Biochemist: What surface does this minibinder cover on its target, an ABM domain-containing protein from Acidobacteriota?

The target sequence is: MFARHVAVKLRPGTLAEFTRVMDNEILPWLRKQKGFLDAITLAVPGGREIVSVSFWDQEESAQVYNSMGYPEVLEILKKILAGTPQVRTFDVVSSTLQKVDLPKTVSSTGRGHRHGDSTTAADRAHRV

The 63-residue starting binder is: SEETRARIRLLRRYLRRLEREDPGDRERIRIVREAIAALEAGEDIDAVFDRASDKYKAWFRSQ

Structure prediction before any mutation:
């Protein structure tokens, strides 16, 4: 699982407009992208700084969005933003978010989830 | 170039996944295939992705 971290400053007095555009236009479109899991957008209280983090099931999904989908997001937001957003990508190494659960069966370990490793009492009793 | 080859490898991985998991997603598959073919033909990277991005947004808006 991968995260896209986008940091940007808004033009003065545009937070309400940014929030409406995010909720009504960008997030609905983002939910349709292949491999999108979830997103959260944060604002500095009383400030103009925004951090938006989106979560993706695989690196390829995030990178195709970056190349083919994200330019539309920038075009929609161009008149609201003050400057060029800073984009960084991350591996998700720990999460308590339901839609961003690290899969135990298909994770980077490739051995599936810890079911076989944890071995319940029933599994041990079923040793044949 | 090395950048072009890296982008082709990424797009081919994405395409294989689309074809396996969403074979009915024919327009998205076509957009990705066309981008790969254009890169393989030596088209400018920025031009290929600008064109692909335009097709992507048009397709999503029609959904």
């Amino acid at each position: 699982m991968f995260a896209r971290h986008v940091a940007v400053k808004l033009r003065p007095g545009t937070l309400a407009e940014f929030t409406r555009v995010m909720d009504n236009e960008i997030l609905p479109w983002l939910r349709k992208q292949k491999g999108f899991l979830d997103a959260i957008t944060l604002a500095v209280p009383g400030g103009r700084e925004i951090v938006s983090v989106s979560f993706w099931d695989q690196e390829e999904s995030a990178q195709v969005y970056n190349s083919m989908g994200y330019p539309e997001v920038l075009e929609i937001l161009k008149k609201i933003l003050a400057g060029t957003p800073q984009v960084r990508t991350f591996d998700v190494v720990s999460s308590t978010l339901q839609k961003v659960d690290l899969p135990k069966t298909v994770s980077s370990t490739g051995r599936g989830h810890r079911h076989g490793d944890s071995t319940t009492a029933a599994d041990r009793a079923h040793r044949v | 170039s090395e950048e072009t080859r890296a982008r082709i490898r990424l797009l081919r991985r994405y395409l294989r996944r689309l074809e396996r998991e969403d074979p009915g997603d024919r327009e998205r598959i076509r957009i990705v295939r066309e981008a790969i073919a254009a890169l393989e033909a030596g088209e400018d990277i920025d031009a290929v992705f600008d064109r692909a991005s335009d097709k992507y947004k048009a397709w999503f808006r029609s959904q």

Structural biologist: It covers a mostly helical patch. Binder helix 1 lies against target K34 and the stretch from D57 to V64, while helix 3 covers target W29, M68 and E72. The structures and effects I describe are all computed, and none has been confirmed by experiment.

Biochemist: Is the first trial's change, L18->R, likely to make the binder stickier toward the target?

Structural biologist: No, likely less sticky. Binder L18 rests against target K34. The variant has no reliable placement, but arginine would plausibly repel that lysine.

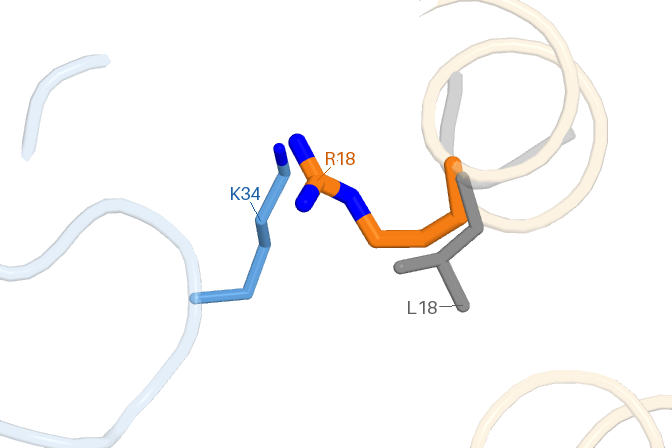
L18->R beside target K34, with the old side chain gray, the new one orange and target residues blue. In every panel, a dashed line is a polar contact in that particular model; the description keeps to bonds found in a majority of the models.

Biochemist: How would you describe the impact of Y14->I + R17->L on binding?

Structural biologist: Strongly negative, most likely. Binder Y14 contacts target K34, E60, S61 and V64, while R17 forms a salt bridge with target D57 and a hydrogen bond with S61. The new pose is uncertain; losing the ring, the polar contacts or both could be responsible.

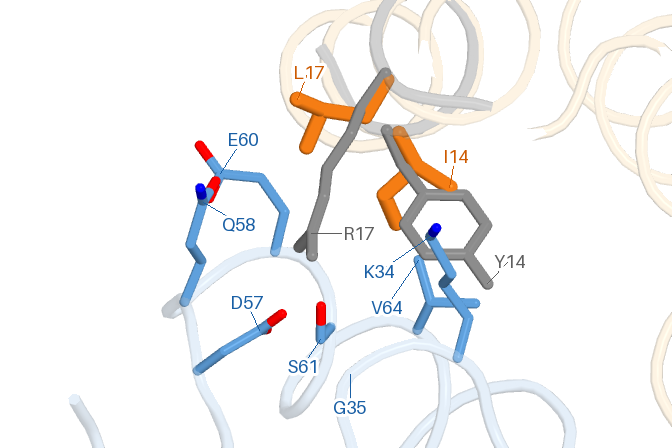
Y14->I + R17->L amid target K34, D57, E60, S61 and V64.

Biochemist: True or false: R7->L would boost the binder's predicted affinity.

Structural biologist: False; predicted affinity drops sharply, with no dependable pose. Binder R7 only grazes target S67, so its contacts don't explain so large a loss.

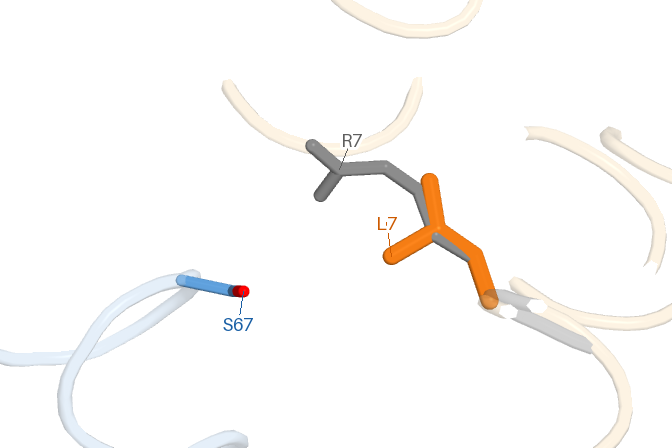
R7->L near target S67.

Biochemist: Is F60->Q expected to reduce affinity?

Structural biologist: Yes, modelled affinity decreases. Binder F60 lies against target W29, K32 and Q33. Glutamine's placement is unclear, but a polar amide probably covers the tryptophan less well.

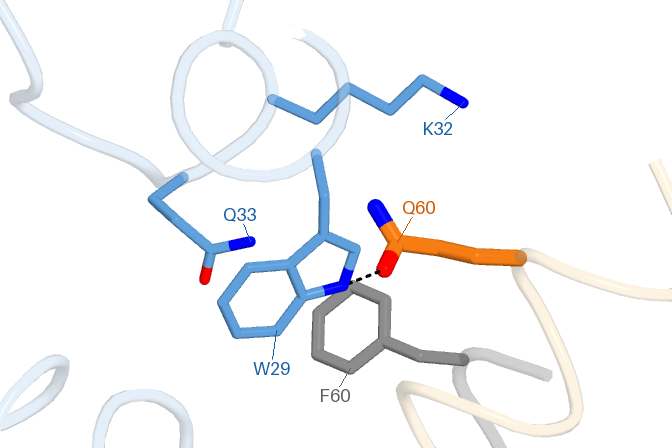
F60->Q with target W29, K32 and Q33.

Biochemist: Is the S53->L + F60->E variant predicted to bind more weakly than the current lead, still our starting design, or more strongly?

Structural biologist: More weakly, most likely, and the pose is unresolved. Leucine cannot keep binder S53's hydrogen bond to the target M68 backbone, and glutamate replaces the ring beside target W29 with a charge. Either could hurt.

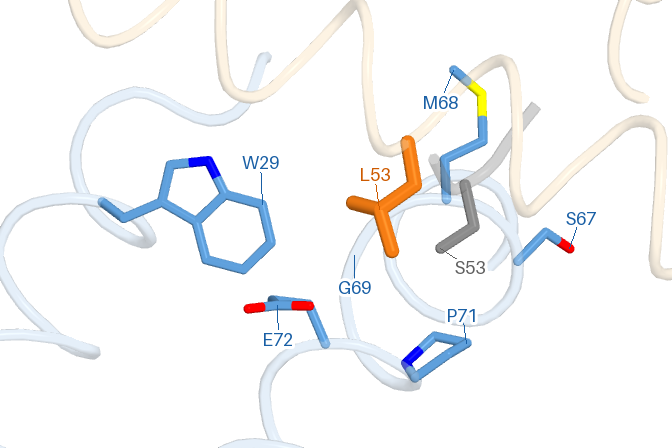
S53->L near target M68, G69 and P71.

Biochemist: Is S53->A likely to make the binder stickier?

Structural biologist: Yes, likely stickier, and it becomes the current lead. Alanine gives up that hydrogen bond but stays against target M68 and adds P71, although binder R17 loses contact with target Q58. A small, nonpolar, helix-favoring residue seems to suit this spot.

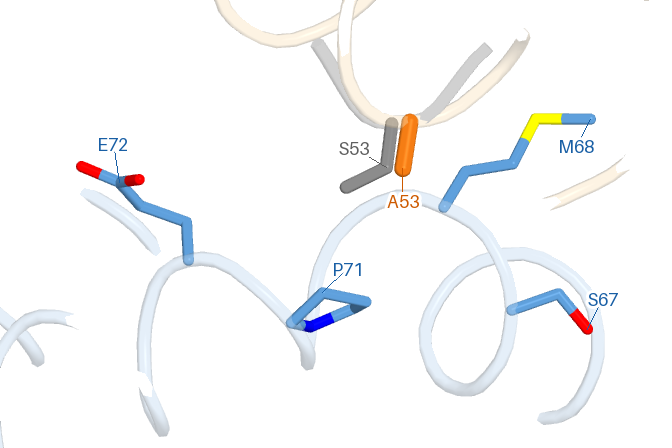
S53->A near target M68 and P71.

Biochemist: What impact would R7->E have on binding?

Structural biologist: Positive, most likely, so it is carried forward. In the current lead, R7 hydrogen-bonds to target S67, whereas glutamate finds no lasting partner in this trial. The contacts leave the gain unexplained, though leucine's result suggests this position prefers polar residues.

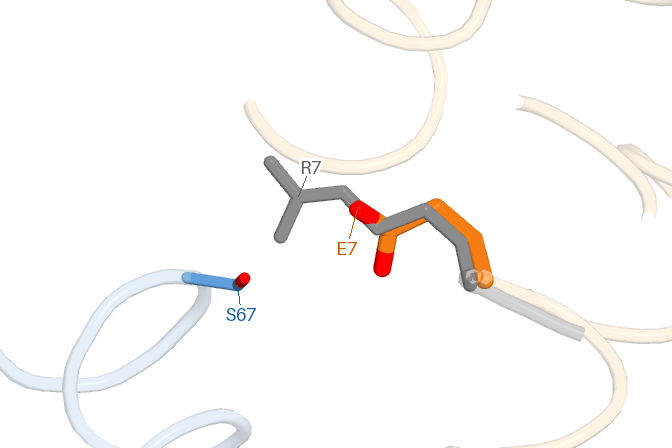
R7->E near target S67.

Biochemist: True or false: W59->Y would boost modelled affinity.

Structural biologist: True, predicted affinity goes up, and the change stays. Neither ring consistently touches the target, but binder L10 now reaches target E59, and binder R13 forms a salt bridge with it. The benefit may be indirect.

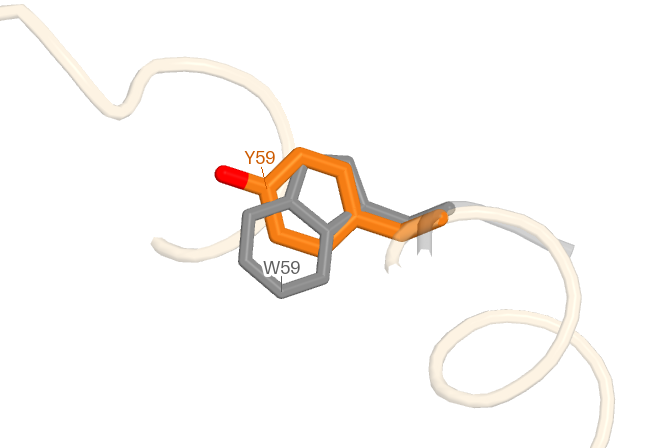
W59->Y, with no target residue close enough to draw.

Biochemist: Does L10->H + F60->D reduce predicted affinity?

Structural biologist: Yes, computed affinity falls steeply, leaving no trustworthy pose. Binder L10 lies along target E59, E60 and Q63, and binder F60 against target W29 and K32. Making both more polar may weaken the packing, but their effects can't be separated.

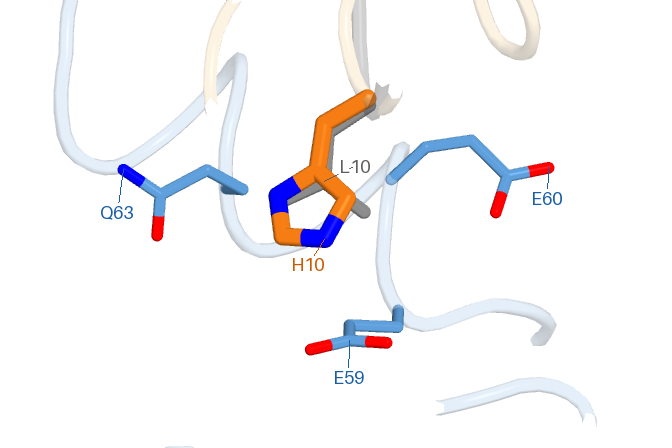
L10->H with target E59, E60 and Q63.

Biochemist: Is the L10->T variant expected to bind more weakly than the current lead, or more strongly?

Structural biologist: Probably neither; the predictions are roughly equal, so leucine stays. Threonine keeps target E60 and Q63 and hydrogen-bonds to the latter. That may offset what goes: contacts from binder positions 10 and 13 to target E59, and binder Y56's packing against target W29 and hydrogen bond to Q33.

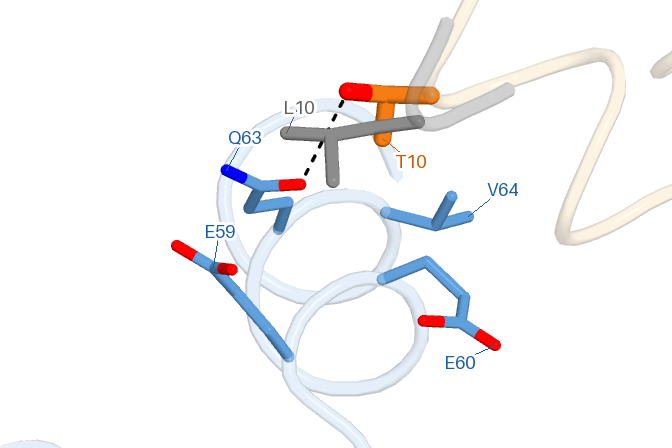
L10->T with target E59, E60, Q63 and V64.

Biochemist: Is F49->E + Y56->R likely to make the binder stickier?

Structural biologist: No, likely far less sticky. Binder F49 covers target S67 and M68, while binder Y56 meets target W29, Q33, M68 and G69. The new arrangement is uncertain, but trading both rings for charges probably strips nonpolar cover from the methionine.

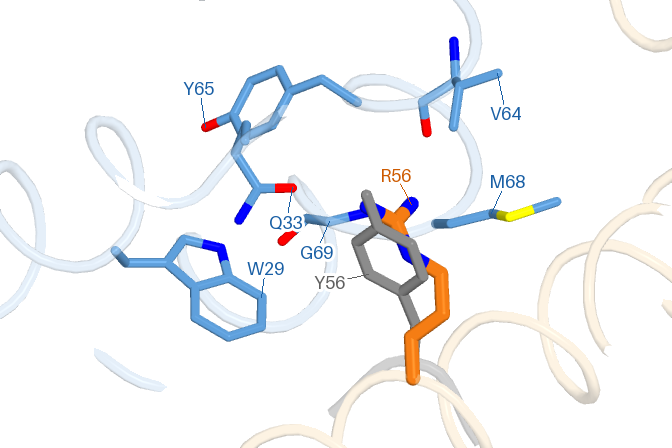
Y56->R amid target W29, Q33, M68 and G69.

Biochemist: How would you describe the impact of A53->L + K57->R?

Structural biologist: Very negative, most likely. Leucine still touches target M68 and P71, and arginine keeps the salt bridge to target E72. Elsewhere, binder L10 and R13 lose target E59, and binder Y56 loses target W29. Extra bulk at either position may shift how the binder sits.

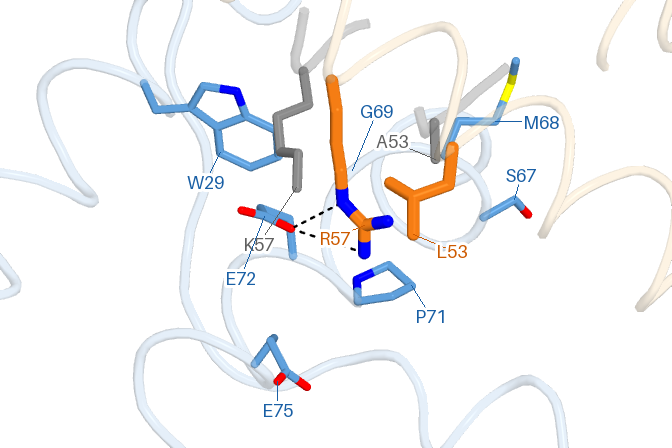
A53->L + K57->R with target M68, P71 and E72.

Biochemist: True or false: L10->Y + F60->I would raise computed affinity.

Structural biologist: True, affinity is expected to rise, and both enter the current lead. Tyrosine keeps leucine's partners and adds a hydrogen bond to target E59; isoleucine preserves packing against target W29 and K32. Binder L11, I31 and R61 gain contact with target V64, M68 and W29, respectively, while binder A53 loses target P71. Neither change can be credited alone.

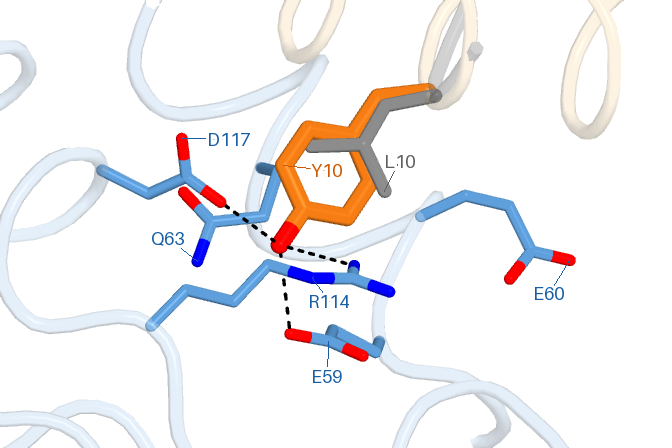
L10->Y with target E59, E60 and Q63.

Biochemist: Is R13->G + R61->Q expected to reduce affinity?

Structural biologist: Yes, predicted affinity decreases greatly, and no clear pose emerges. Binder R13 and R61 form salt bridges with target E59 and E72, respectively. Both charges disappear, and glycine may also loosen helix 1.

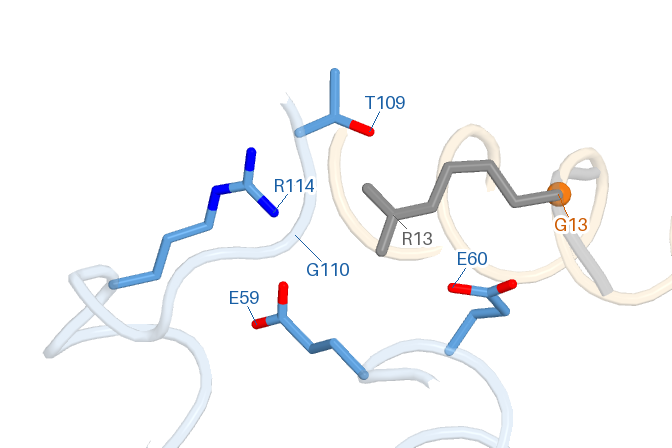
R13->G near target E59 and E60.

Biochemist: Would Y10->W + Y14->F make predicted binding weaker or stronger?

Structural biologist: Much weaker, most likely, with no settled placement. Tryptophan lacks the hydroxyl that binder Y10 offers target E59, and phenylalanine removes a hydroxyl from the ring beside target K34, E60 and S61. This polar surface may favor tyrosine at either position or both.

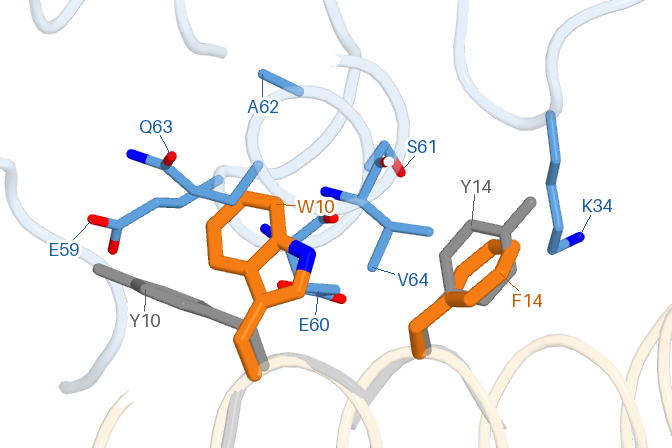
Y10->W + Y14->F with target K34, E59, E60 and S61.

Biochemist: Is D22->N likely to make the binder stickier?

Structural biologist: No, likely much less sticky. D22, in a binder loop, forms a salt bridge with target K34. The variant's pose is doubtful, but asparagine is nearly the same size, which points to the missing charge.

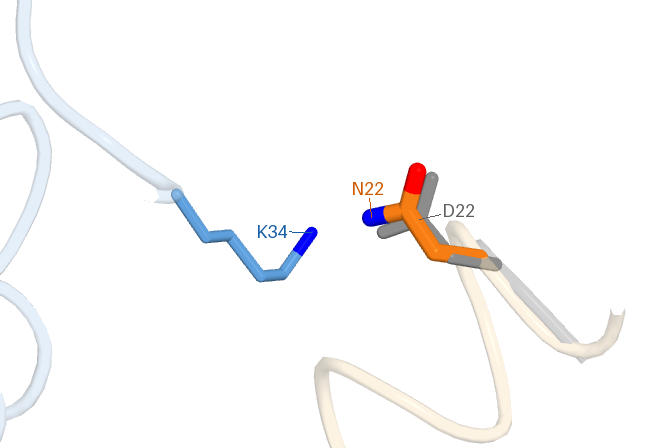
D22->N beside target K34.

Biochemist: What impact would L11->R + E21->N have?

Structural biologist: Strongly negative, most likely. Binder L11 rests on target V64, and binder E21 pairs with target K34. The variant sits differently, with arginine pairing with target E75 and asparagine touching target M68, apparently poor substitutes.

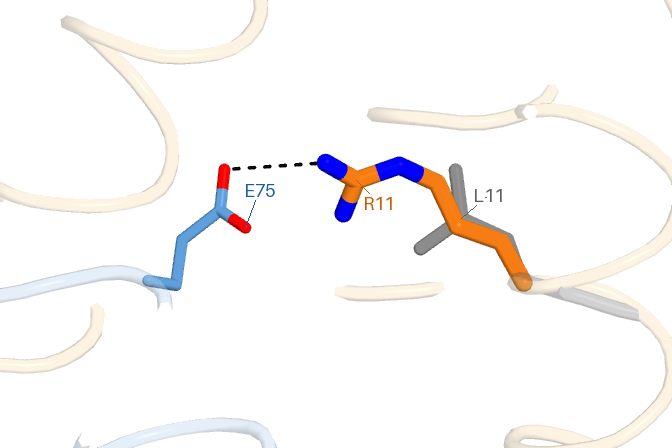
L11->R with target E75.

Biochemist: True or false: D50->Y would boost predicted affinity.

Structural biologist: False; modelled affinity stays about level, so aspartate remains. Neither residue at this helix 3 position makes lasting contact with the target, which may be why.

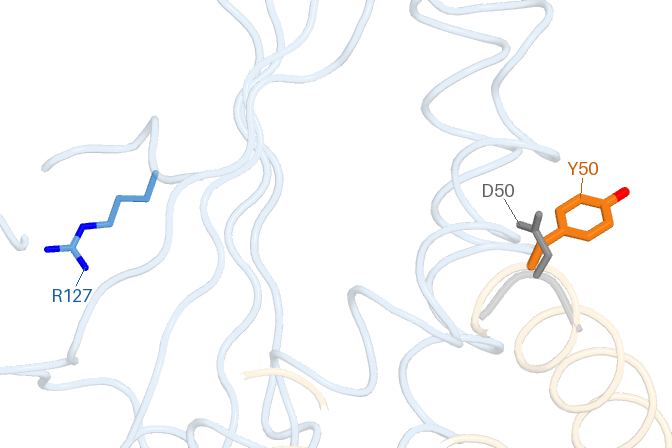
D50->Y near target R127.

Biochemist: Does E7->W + F49->M reduce modelled affinity?

Structural biologist: Yes, a large decrease is predicted. In the current lead, E7 now hydrogen-bonds to target S67 and pairs with target R124, while binder F49 contacts both of those and target M68. The variant can't be placed reliably; losing the charge or the phenyl ring could matter.

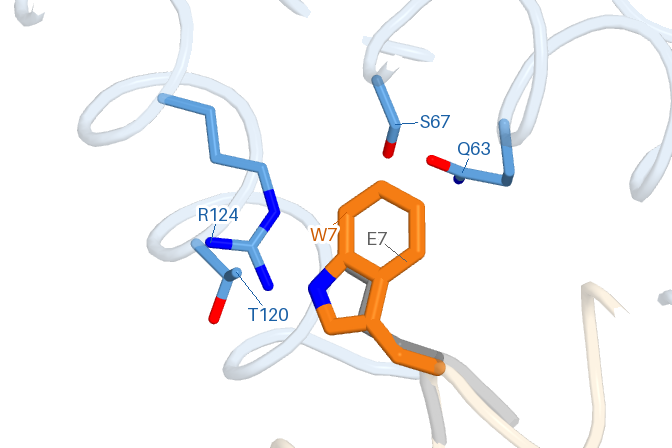
E7->W with target Q63, S67, T120 and R124.

Biochemist: Which design comes out best overall?

Structural biologist: The one carrying R7->E + L10->Y + S53->A + W59->Y + F60->I. It is predicted to bind far better than the start, with a confidently modelled interface.

Its sequence is: SEETRAEIRYLRRYLRRLEREDPGDRERIRIVREAIAALEAGEDIDAVFDRAADKYKAYIRSQ

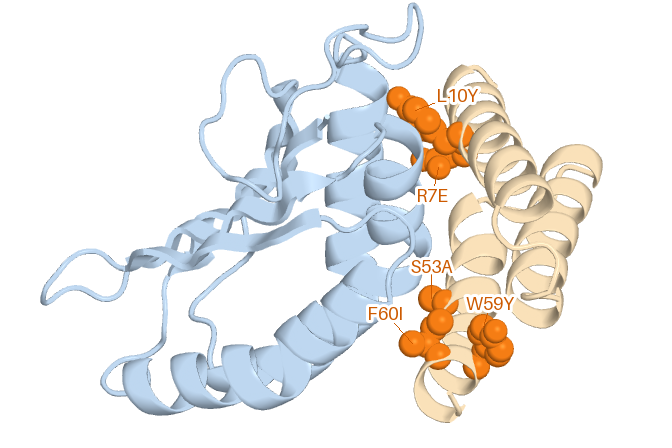
The final complex, with the target pale blue, the binder pale orange and side chains that differ from the start as orange spheres.

Biochemist: So what does this target want from a binder?

Structural biologist: The predictions favor nonpolar packing surrounded by matched charges. Binder I31, F49, A52, a small A53 and Y56 gather around target M68. Binder L11 covers target V64, and a hydrophobic residue at binder position 60 meets target W29. Binder tyrosines 10 and 14 suit the target stretch from E59 to V64, while binder Y59 seems to help indirectly.

Target K34 is best met by binder L18 and the acidic E21 and D22, and target R124 by binder E7. The target's acidic E59, D57 and E72 pair with binder R13, R17 and K57 with R61, respectively.

The predictions argue against arginine at binder position 18, leucine at 7, glutamine at 60 and neutralizing D22. Less certainly, because those changes come in pairs, they also disfavor bulk at 53, charges replacing the rings around target M68, and removing the arginines that meet the target's acidic residues.